# Nanobody against the Enterococcus nucleotide kinase: interface review

The target is a nucleotide kinase from Enterococcus, possibly one domain of it.

Target sequence: MKKLILISGTMGIGKSTITEELSKQTKQSVYLDGDWCWMMNPFIVNEENKDMVINNIHFLLNSFINNSMINVIYFCWVMDEQKIVDRVLNGIALEDIDVQHSSLIASPEKLQKNFEGDITTGKRTLSDLQRSLDRLPKYTELRSRKIDISHYSVAETVSKIRKIILASS

Starting nanobody, numbered sequentially along the chain: QVQLQESGGGLVQPGGSLRLSCIASGRTFGIDAMGWFRQVPGKERTFVSGINLGSGGAYYVNSVKGRFTISRDRAKNTVYLQMNSLKPEDTAVYYCAASEEGEPFYYWGQGTQVTVSS

Backbone model:
């Protein structure tokens, strides 16, 4: 049975790093970051563009589902509200698909530590950190398994998620 | 144009304290964050602490948390860094920095030397 693994989390929590490492350690897998579907210039958030982005995500996920050589699909995105998760799932063929959703959560201190290097290099701003901290509590309201990474490395988090994925087969 | 003027650096023994000040002048109306970076000779400048000027939210790298305190005086367009329990590892040139909303830190002071030695 194919698996669709959703990884949600606030900006800067490490979801892309963790998901990329998961995919490297999972044979016959693919990895999609929802933010890749927003790489446009100028960046404009309106209803037409939101519809396009969702449709492109649906196309890619369905394409992965239809490929006989792909067994595990990782989808990484902020997804801080259940309606966003539901909208992603409502447009893809989930018959005979094991769908799992994990949300990364952490202490504010851990999240701030993750931002330090990016602020130093200018990749992220102090305002980005504030917005990320403000979003962090939203993940407790999702219908997901919560993975608290406050005291875990990337490697430890990856190991924990892999055990969850394997246990459900 | 925004100009940043640091003051308060100097020589201090391990365990000592210093207070850095940074005064912003010029067209400051768009500045929403200020902070401190430091640079050891031969290394890259690194973030130390920052403060959101509106909310007052303060942020610290782990190596200075509990020892350094950033604060603001909005009436004076000034940011302070109180540095307590100083260690030789804190020796660096300290730079004040400022940013407009949504932007990386773009405005920089000239730097003030902090030296911690026995």
């Amino acid at each position: 049975m194919k698996k669709l693994i959703l990884i949600s989390g606030t900006m800067g929590i490490g979801k892309s790093t963790i998901t990329e490492e998961l995919s490297k350690q999972t044979k016959q897998s693919v990895y999609l970051d929802g933010d890749w579907c927003w790489m446009m210039n100028p960046f404009i958030v309106n209803e037409e563009n939101k519809d396009m982005v969702i449709n492109n995500i649906h196309f890619l996920l369905n394409s992965f589902i239809n490929n006989s050589m792909i067994n595990v699909i990782y989808f990484c995105w902020v997804m801080d509200e259940q309606k966003i998760v539901d909208r992603v799932l409502n447009g893809i063929a989930l018959e005979d698909i094991d769908v799992q959703h994990s949300s990364l959560i952490a202490s504010p201190e851990k999240l701030q530590k993750n931002f330090e290097g990016d602020i130093t290099t200018g990749k992220r701003t102090l305002s980005d950190l504030q917005r990320s901290l403000d979003r962090l509590p939203k993940y407790t309201e999702l219908r997901s398994r919560k993975i608290d990474i406050s005291h875990y490395s990337v490697a430890e988090t990856v190991s924990k998620i892999r055990k969850i994925i394997l246990a459900s087969s | 144009q925004v100009q940043l003027q640091e003051s308060g650096g100097g020589l201090v023994q391990p365990g000592g304290s210093l207070r850095l000040s940074c005064i912003a002048s010029g067209r400051t109306f768009g500045i929403d964050a200020m902070g401190w970076f430091r640079q050891v000779p031969g290394k890259e400048r690194t973030f130390v602490s920052g403060i959101n000027l509106g909310s007052g939210g303060a942020y610290y790298v782990n190596s200075v948390k509990g020892r350094f305190t950033i604060s603001r005086d909005r009436a004076k367009n000034t940011v302070y860094l109180q540095m307590n329990s100083l260690k030789p590892e804190d020796t660096a040139v300290y730079y004040c920095a400022a940013s407009e909303e949504g932007e990386p830190f773009y405005y920089w002071g000239q730097g003030t030397q902090v030296t911690v030695s026995s």

Every structure and every binding outcome below was computed with a model; nothing was measured.

## CDR2 position 59 and the loops beside it

Introduced into the starting design, the first running best, D32A + Y59R was predicted to produce a plain loss in binding to the target. The binder's D32, in CDR1, had hydrogen-bonded to target S127. Y59, in CDR2, had lain against Q112, L126, L129 and L133 and hydrogen-bonded to Q130. The model could not place the variant reliably, so its new contacts are unknown. A likely reason is that arginine brought charge, and alanine no polar group, to places served by a ring and an acid. The starting design stayed the running best.

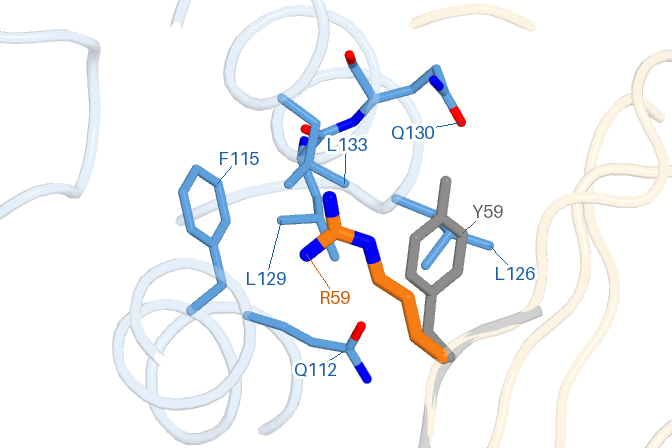
Y59R, with the old side chain in gray, the new one in orange and target residues, including Q112, L126, Q130 and L133, in blue. Here and below, any dashes link polar atoms that lie close in one sampled model; the text follows the consensus of the predictions, so the two can differ.

Flag on Y59R + G102D: possible affinity loss, again predicted to be plain. This design paired the same CDR2 replacement with one in CDR3, where G102 had only grazed target T125 and S127. Its pose was also unreliable. Y59R was common to both losing designs, which makes the missing aromatic ring a reasonable suspect, but neither design tested it alone. The running best did not change.

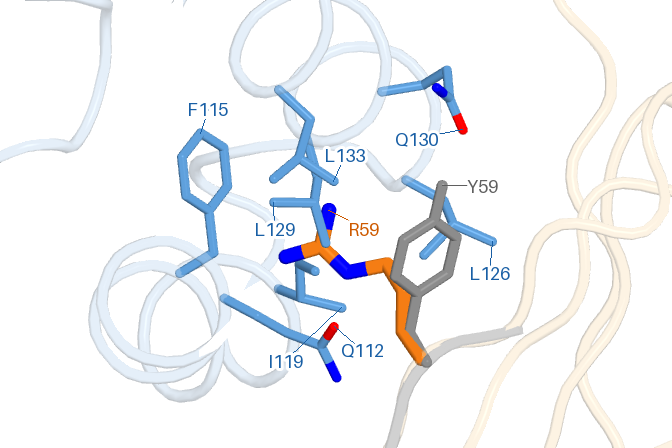
Y59R again, near target residues Q112, L126, L129, Q130 and L133.

## CDR1 position 34 and the CDR3 tip

In the M34V + F105K variant, the binder's hold on the target was predicted to be plainly stronger. M34, in CDR1, had made no steady contact, and V34 just reached target L126. In CDR3, F105 had rested on I119, whereas K105 only brushed T125. Elsewhere, the binder's F47 gained L126, N52 gained Q130 and S99 gained T125, while F37 lost T120, P104 lost G122 and N62 lost its backbone hydrogen bond to E116. The new side chains touched so little that the contacts do not explain the gain, and the two replacements cannot be separated. Both were carried forward.

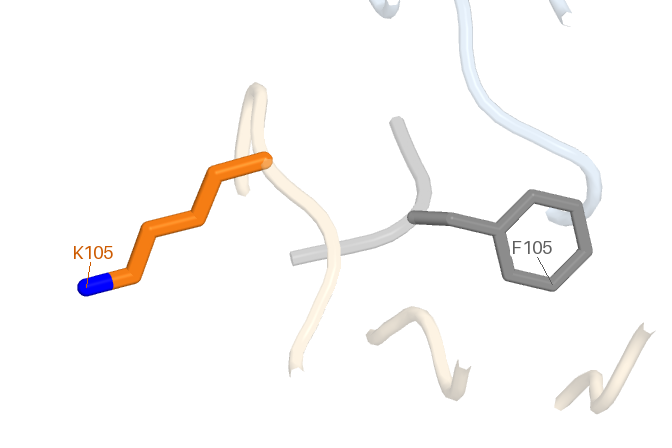
F105K at the CDR3 tip, where no target residue lies close enough to be drawn.

Should Y106D be made, recognition of the target was predicted to improve plainly. Y106, in CDR3, had packed against T125 and L126 and hydrogen-bonded to the backbone of L126. D106 kept that hydrogen bond and the contact with T125. The pose shifted: A33 gained S127, and F37 and R45 gained T120, while F47 lost I119 and its backbone hydrogen bond to T120, and Y59 lost L129. This replacement came alone, so the predicted gain belongs to it. Perhaps a small acid met the polar need here without the bulk of a ring. Y106D joined the running best.

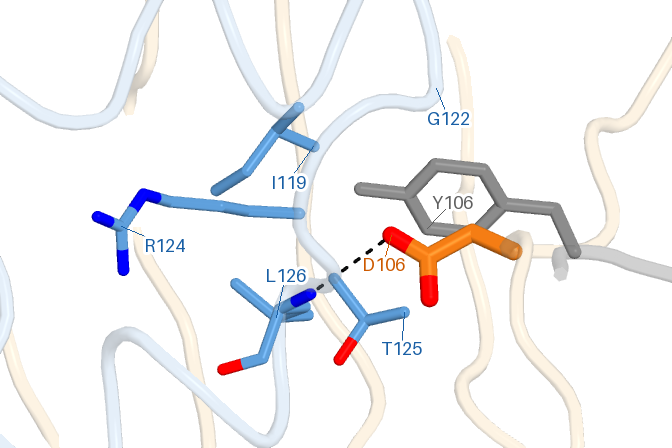
Y106D beside target residues G122, R124, T125 and L126.

With E103H, the binder was expected to bind about as tightly as before. The CDR3 side chain skimmed target T125 both before and after. Nearby, I51 gained a backbone hydrogen bond to Q130, and Y59 took over packing on Q130 from N52. With so little contact at 103, exchanging an acid for an imidazole probably had little to act on. The running best kept E103.

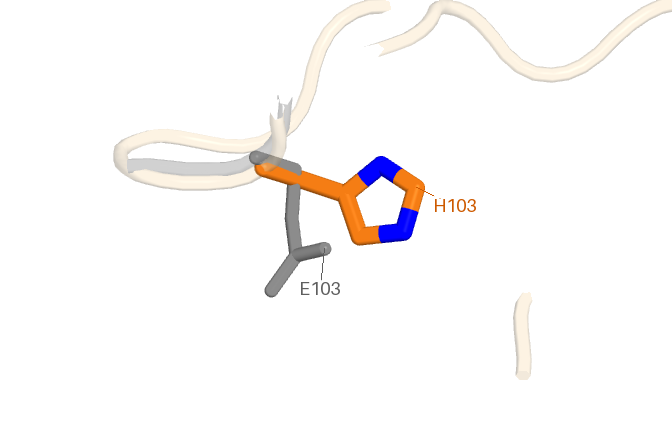
E103H in CDR3, with no target residue close enough to be drawn.

## CDR2 and CDR3 across L126 and L133

Introduced into the running best, Y59D + D106L was predicted to produce a large loss in binding to the target. Y59 now packed on L133 and hydrogen-bonded to D134, and D106 held the backbone of L126. The variant had no dependable pose. The likely trouble is that each side chain had the wrong character: an acid facing a leucine and another acid, and a leucine that could not replace D106's hydrogen bond. The two effects cannot be divided. Neither replacement was kept.

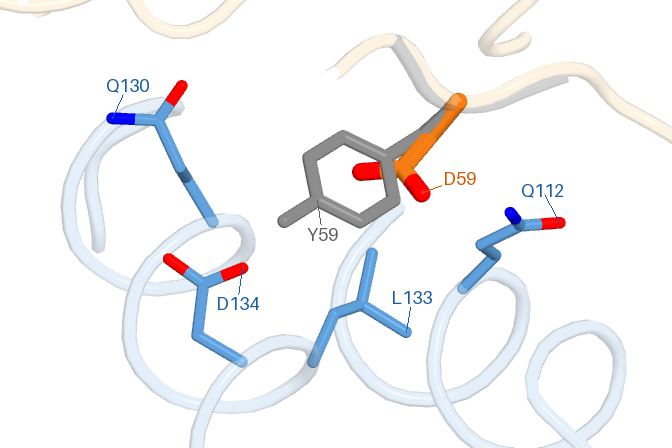
Y59D near target residues Q112, Q130, L133 and D134.

## CDR1 against L126

Flag on V34I + G35S: possible affinity loss, predicted to be large. Both CDR1 residues had sat lightly against L126, and the model gave no trustworthy placement for their substitutes. Each replacement added bulk, so a plausible reading is that this surface had little room to spare, though either one could be responsible. V34 and G35 remained.

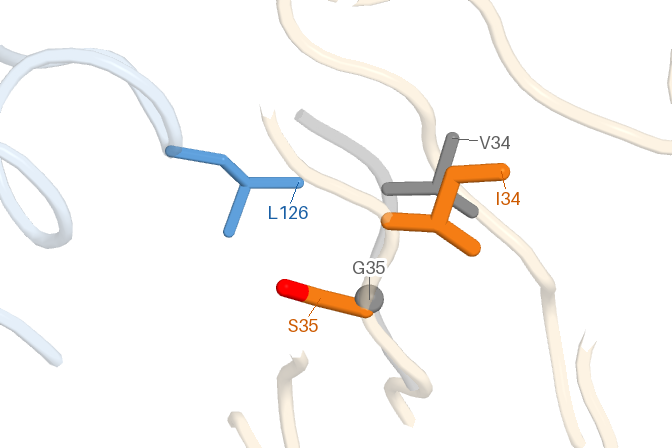
V34I + G35S facing target residue L126.

## The ring at 59 and its CDR3 partners

In the Y59F + P104Q variant, the binder's hold on the target was predicted to be essentially unchanged. F59 still packed on L133 but lost the hydrogen bond to D134, while Q104, like P104, lightly touched G122 and T125. The ring probably mattered more than its hydroxyl, although a small cost could have been hidden by the partner replacement. The running best stayed as it was.

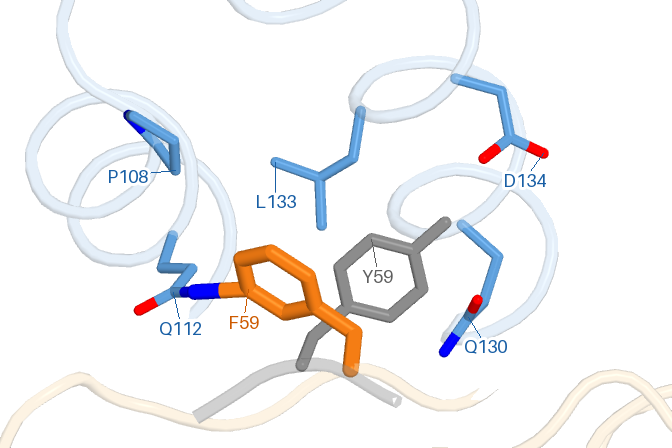
Y59F near target residues Q112, Q130, L133 and D134.

Should Y59F + D106K be made, recognition of the target was predicted to deteriorate greatly. F59 had just appeared in a design with no predicted loss, so suspicion falls on K106, though the pairing leaves this unproven. D106 had hydrogen-bonded to the backbone of L126 and packed on T125. Lysine reversed the charge and added length, which probably suited the site poorly. No confident structure was available to check this, and D106 was retained.

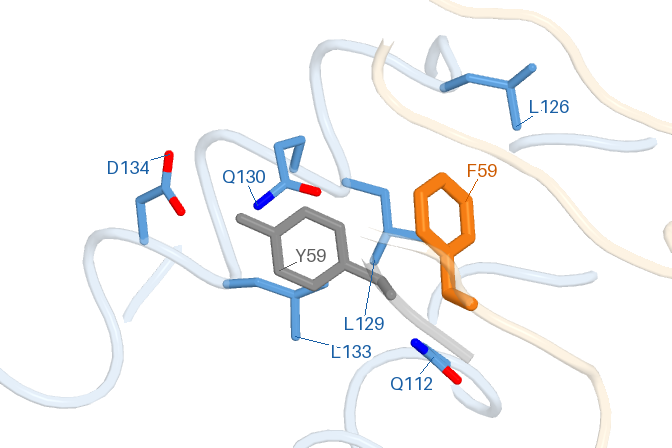
Y59F near target residues L126, L129, L133 and D134, in the design that also carried D106K.

## The small polar side chains of CDR2 and CDR3

With N52S + S99K, the binder was expected to bind far less tightly. N52, in CDR2, had packed on Q130 and joined it through a backbone hydrogen bond. S99, in CDR3, had packed on S127, its side chain hydrogen-bonding to the backbones of L126 and S127. The new pose was unreliable. A long, charged lysine in place of a small serine is the more drastic change and the likelier cause, but the pair was not separated. Both original residues stayed.

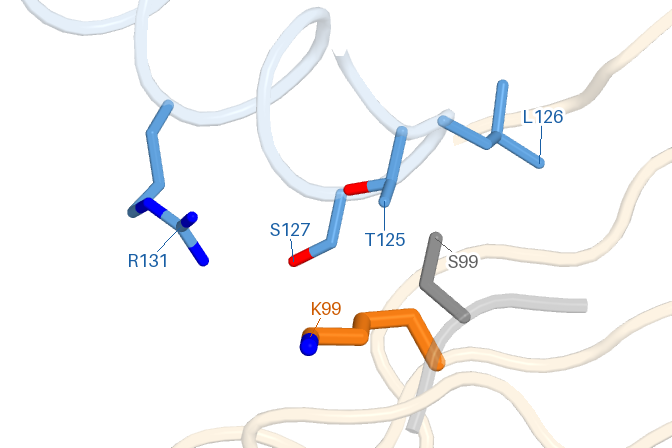
S99K near target residues T125, L126, S127 and R131.

Introduced into the running best, K105R was predicted to produce no appreciable change in binding to the target. K105 had packed on G122, and R105 instead hydrogen-bonded to the backbone of T121. Both side chains are long and positively charged, which may be why one served about as well as the other. K105 was kept.

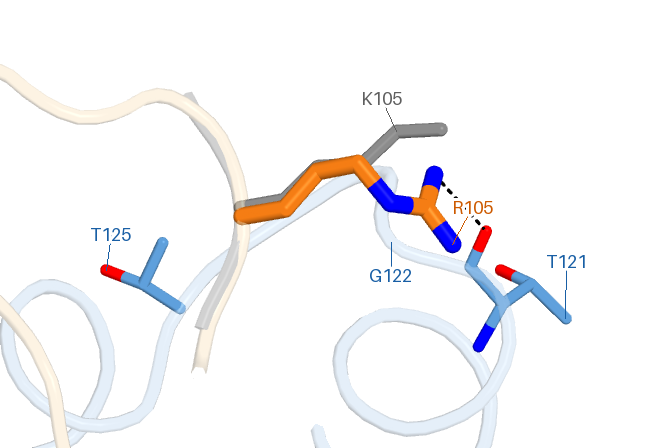
K105R near target residues T121, G122 and T125.

Flag on G35A + N52G: possible affinity loss, predicted to be plain. A35 packed on L126, which G35 had only skimmed. G52 lost the backbone hydrogen bond to Q130 and kept only a light touch. S99 also lost its hydrogen bond to the backbone of L126, and A33 lost S127. New packing by Y59 on Q130 and V61 on E109 did not make up for this. The lost hydrogen bonds are a reasonable explanation, but the blame cannot be assigned to one replacement. The running best was unchanged.

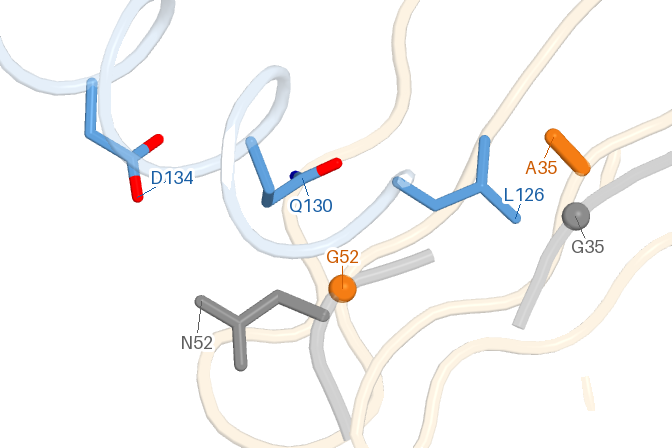
G35A + N52G near target residues L126, Q130 and D134.

In the D32F + S99R variant, the binder's hold on the target was predicted to be far weaker. D32 had hydrogen-bonded to S127, and S99 to the backbones of L126 and S127. Both replacements put a much larger side chain where a compact polar one had been, probably crowding the surface. The pose was too uncertain to show how. Neither was adopted.

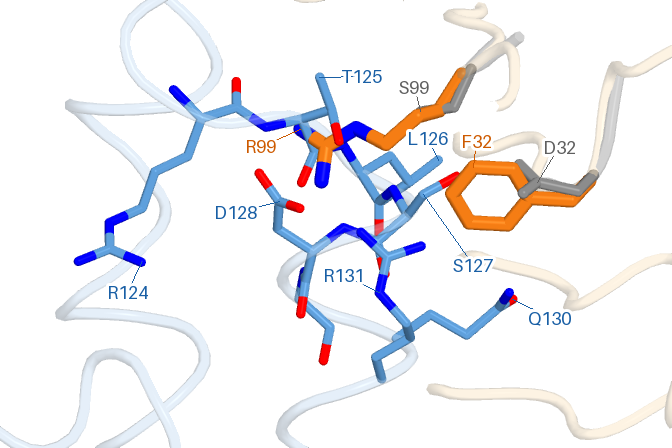
D32F + S99R near target residues T125, L126, S127 and Q130.

Should Y59L + P104E be made, recognition of the target was predicted to deteriorate greatly. Leucine is greasy but has no aromatic ring and cannot make Y59's hydrogen bond to D134. E104 brought a negative charge to a spot where P104 had only grazed G122 and T125. Loss of the ring is a fair suspicion, but the pose was unreliable and E104 may have contributed. Y59 and P104 stayed.

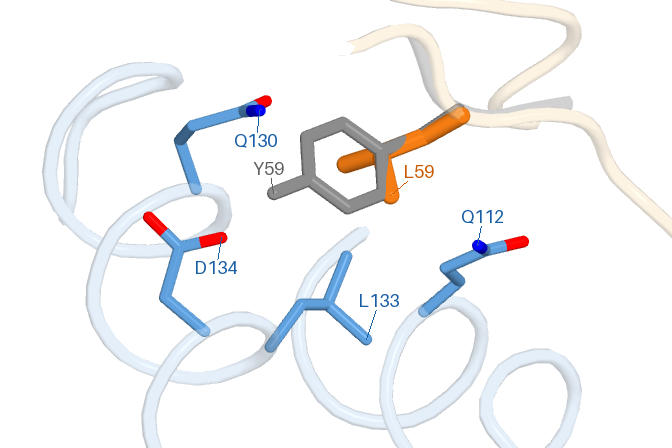
Y59L near target residues Q112, Q130, L133 and D134.

## CDR2 beside Q130 and D134

With N52D + G57H, the binder was expected to bind plainly more tightly. D52 kept the backbone hydrogen bond to Q130, although its negative charge now sat near that of D134. H57 lightly touched D134, where G57 had made no steady contact. Y59 gained packing on Q130 and D134, while D32 lost its hydrogen bond to S127 and F37 lost T120. Histidine can carry positive charge, so it may have eased the acidic crowding, but the pair was never split. Both replacements were carried forward.

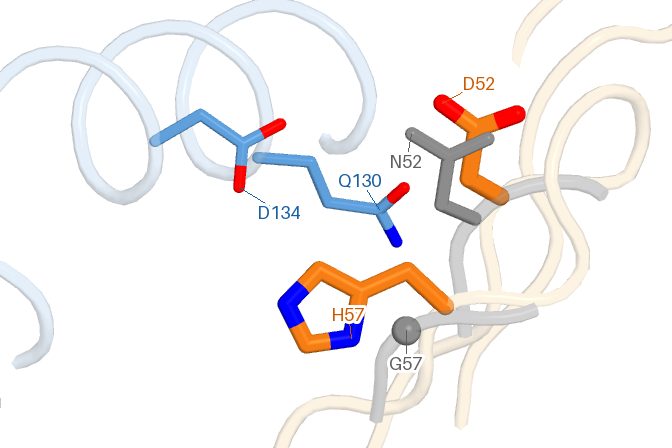
N52D + G57H near target residues Q130 and D134.

## The resulting design

The overall best design carried M34V, N52D, G57H, F105K and Y106D. It was predicted to bind far better than the starting design, with moderate confidence in its interface.

Final design: QVQLQESGGGLVQPGGSLRLSCIASGRTFGIDAVGWFRQVPGKERTFVSGIDLGSGHAYYVNSVKGRFTISRDRAKNTVYLQMNSLKPEDTAVYYCAASEEGEPKDYWGQGTQVTVSS

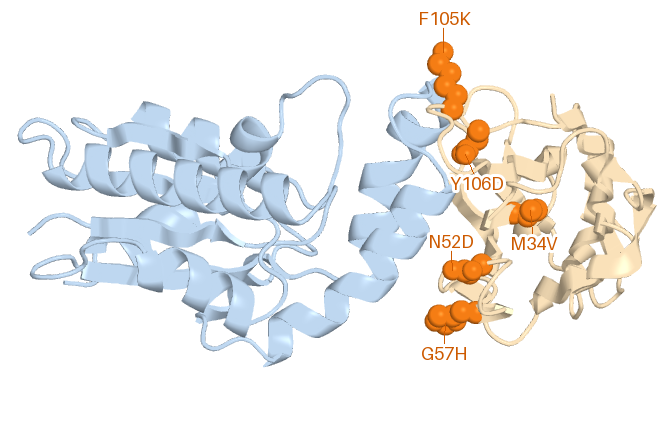
The whole final complex, with the target in pale blue, the binder in pale orange and the changed side chains as orange spheres.

## What this target wants from a binder

The predictions favor an aromatic side chain at 59, set against Q130, L133 and D134. Phenylalanine was tolerated in one pair, whereas designs with arginine, aspartate or leucine there all lost, always alongside a second replacement. At 106 they favor aspartate, bonded to the backbone of L126. Its gain over tyrosine was isolated; the evidence against leucine and lysine came from pairs.

At 99, a small polar serine that reaches the backbones of L126 and S127 looks best, and long cationic side chains look risky. Beside L126, valine at 34 and glycine at 35 are the safer choices, since added bulk appeared only in losing pairs. At 52, the backbone hydrogen bond to Q130 seems worth preserving. Aspartate was accepted there alongside H57, despite its closeness to D134.

A long cationic side chain suits 105, with lysine and arginine about equal. D32 is less clear: both designs that replaced it lost, yet the final design was predicted to improve without its hydrogen bond to S127. The framework also contributes, notably F47 against Q112, L126 and L129, and was never varied here. The most useful next tests would be single replacements at 34, 52, 57 and 105, where paired changes still hide which residue matters.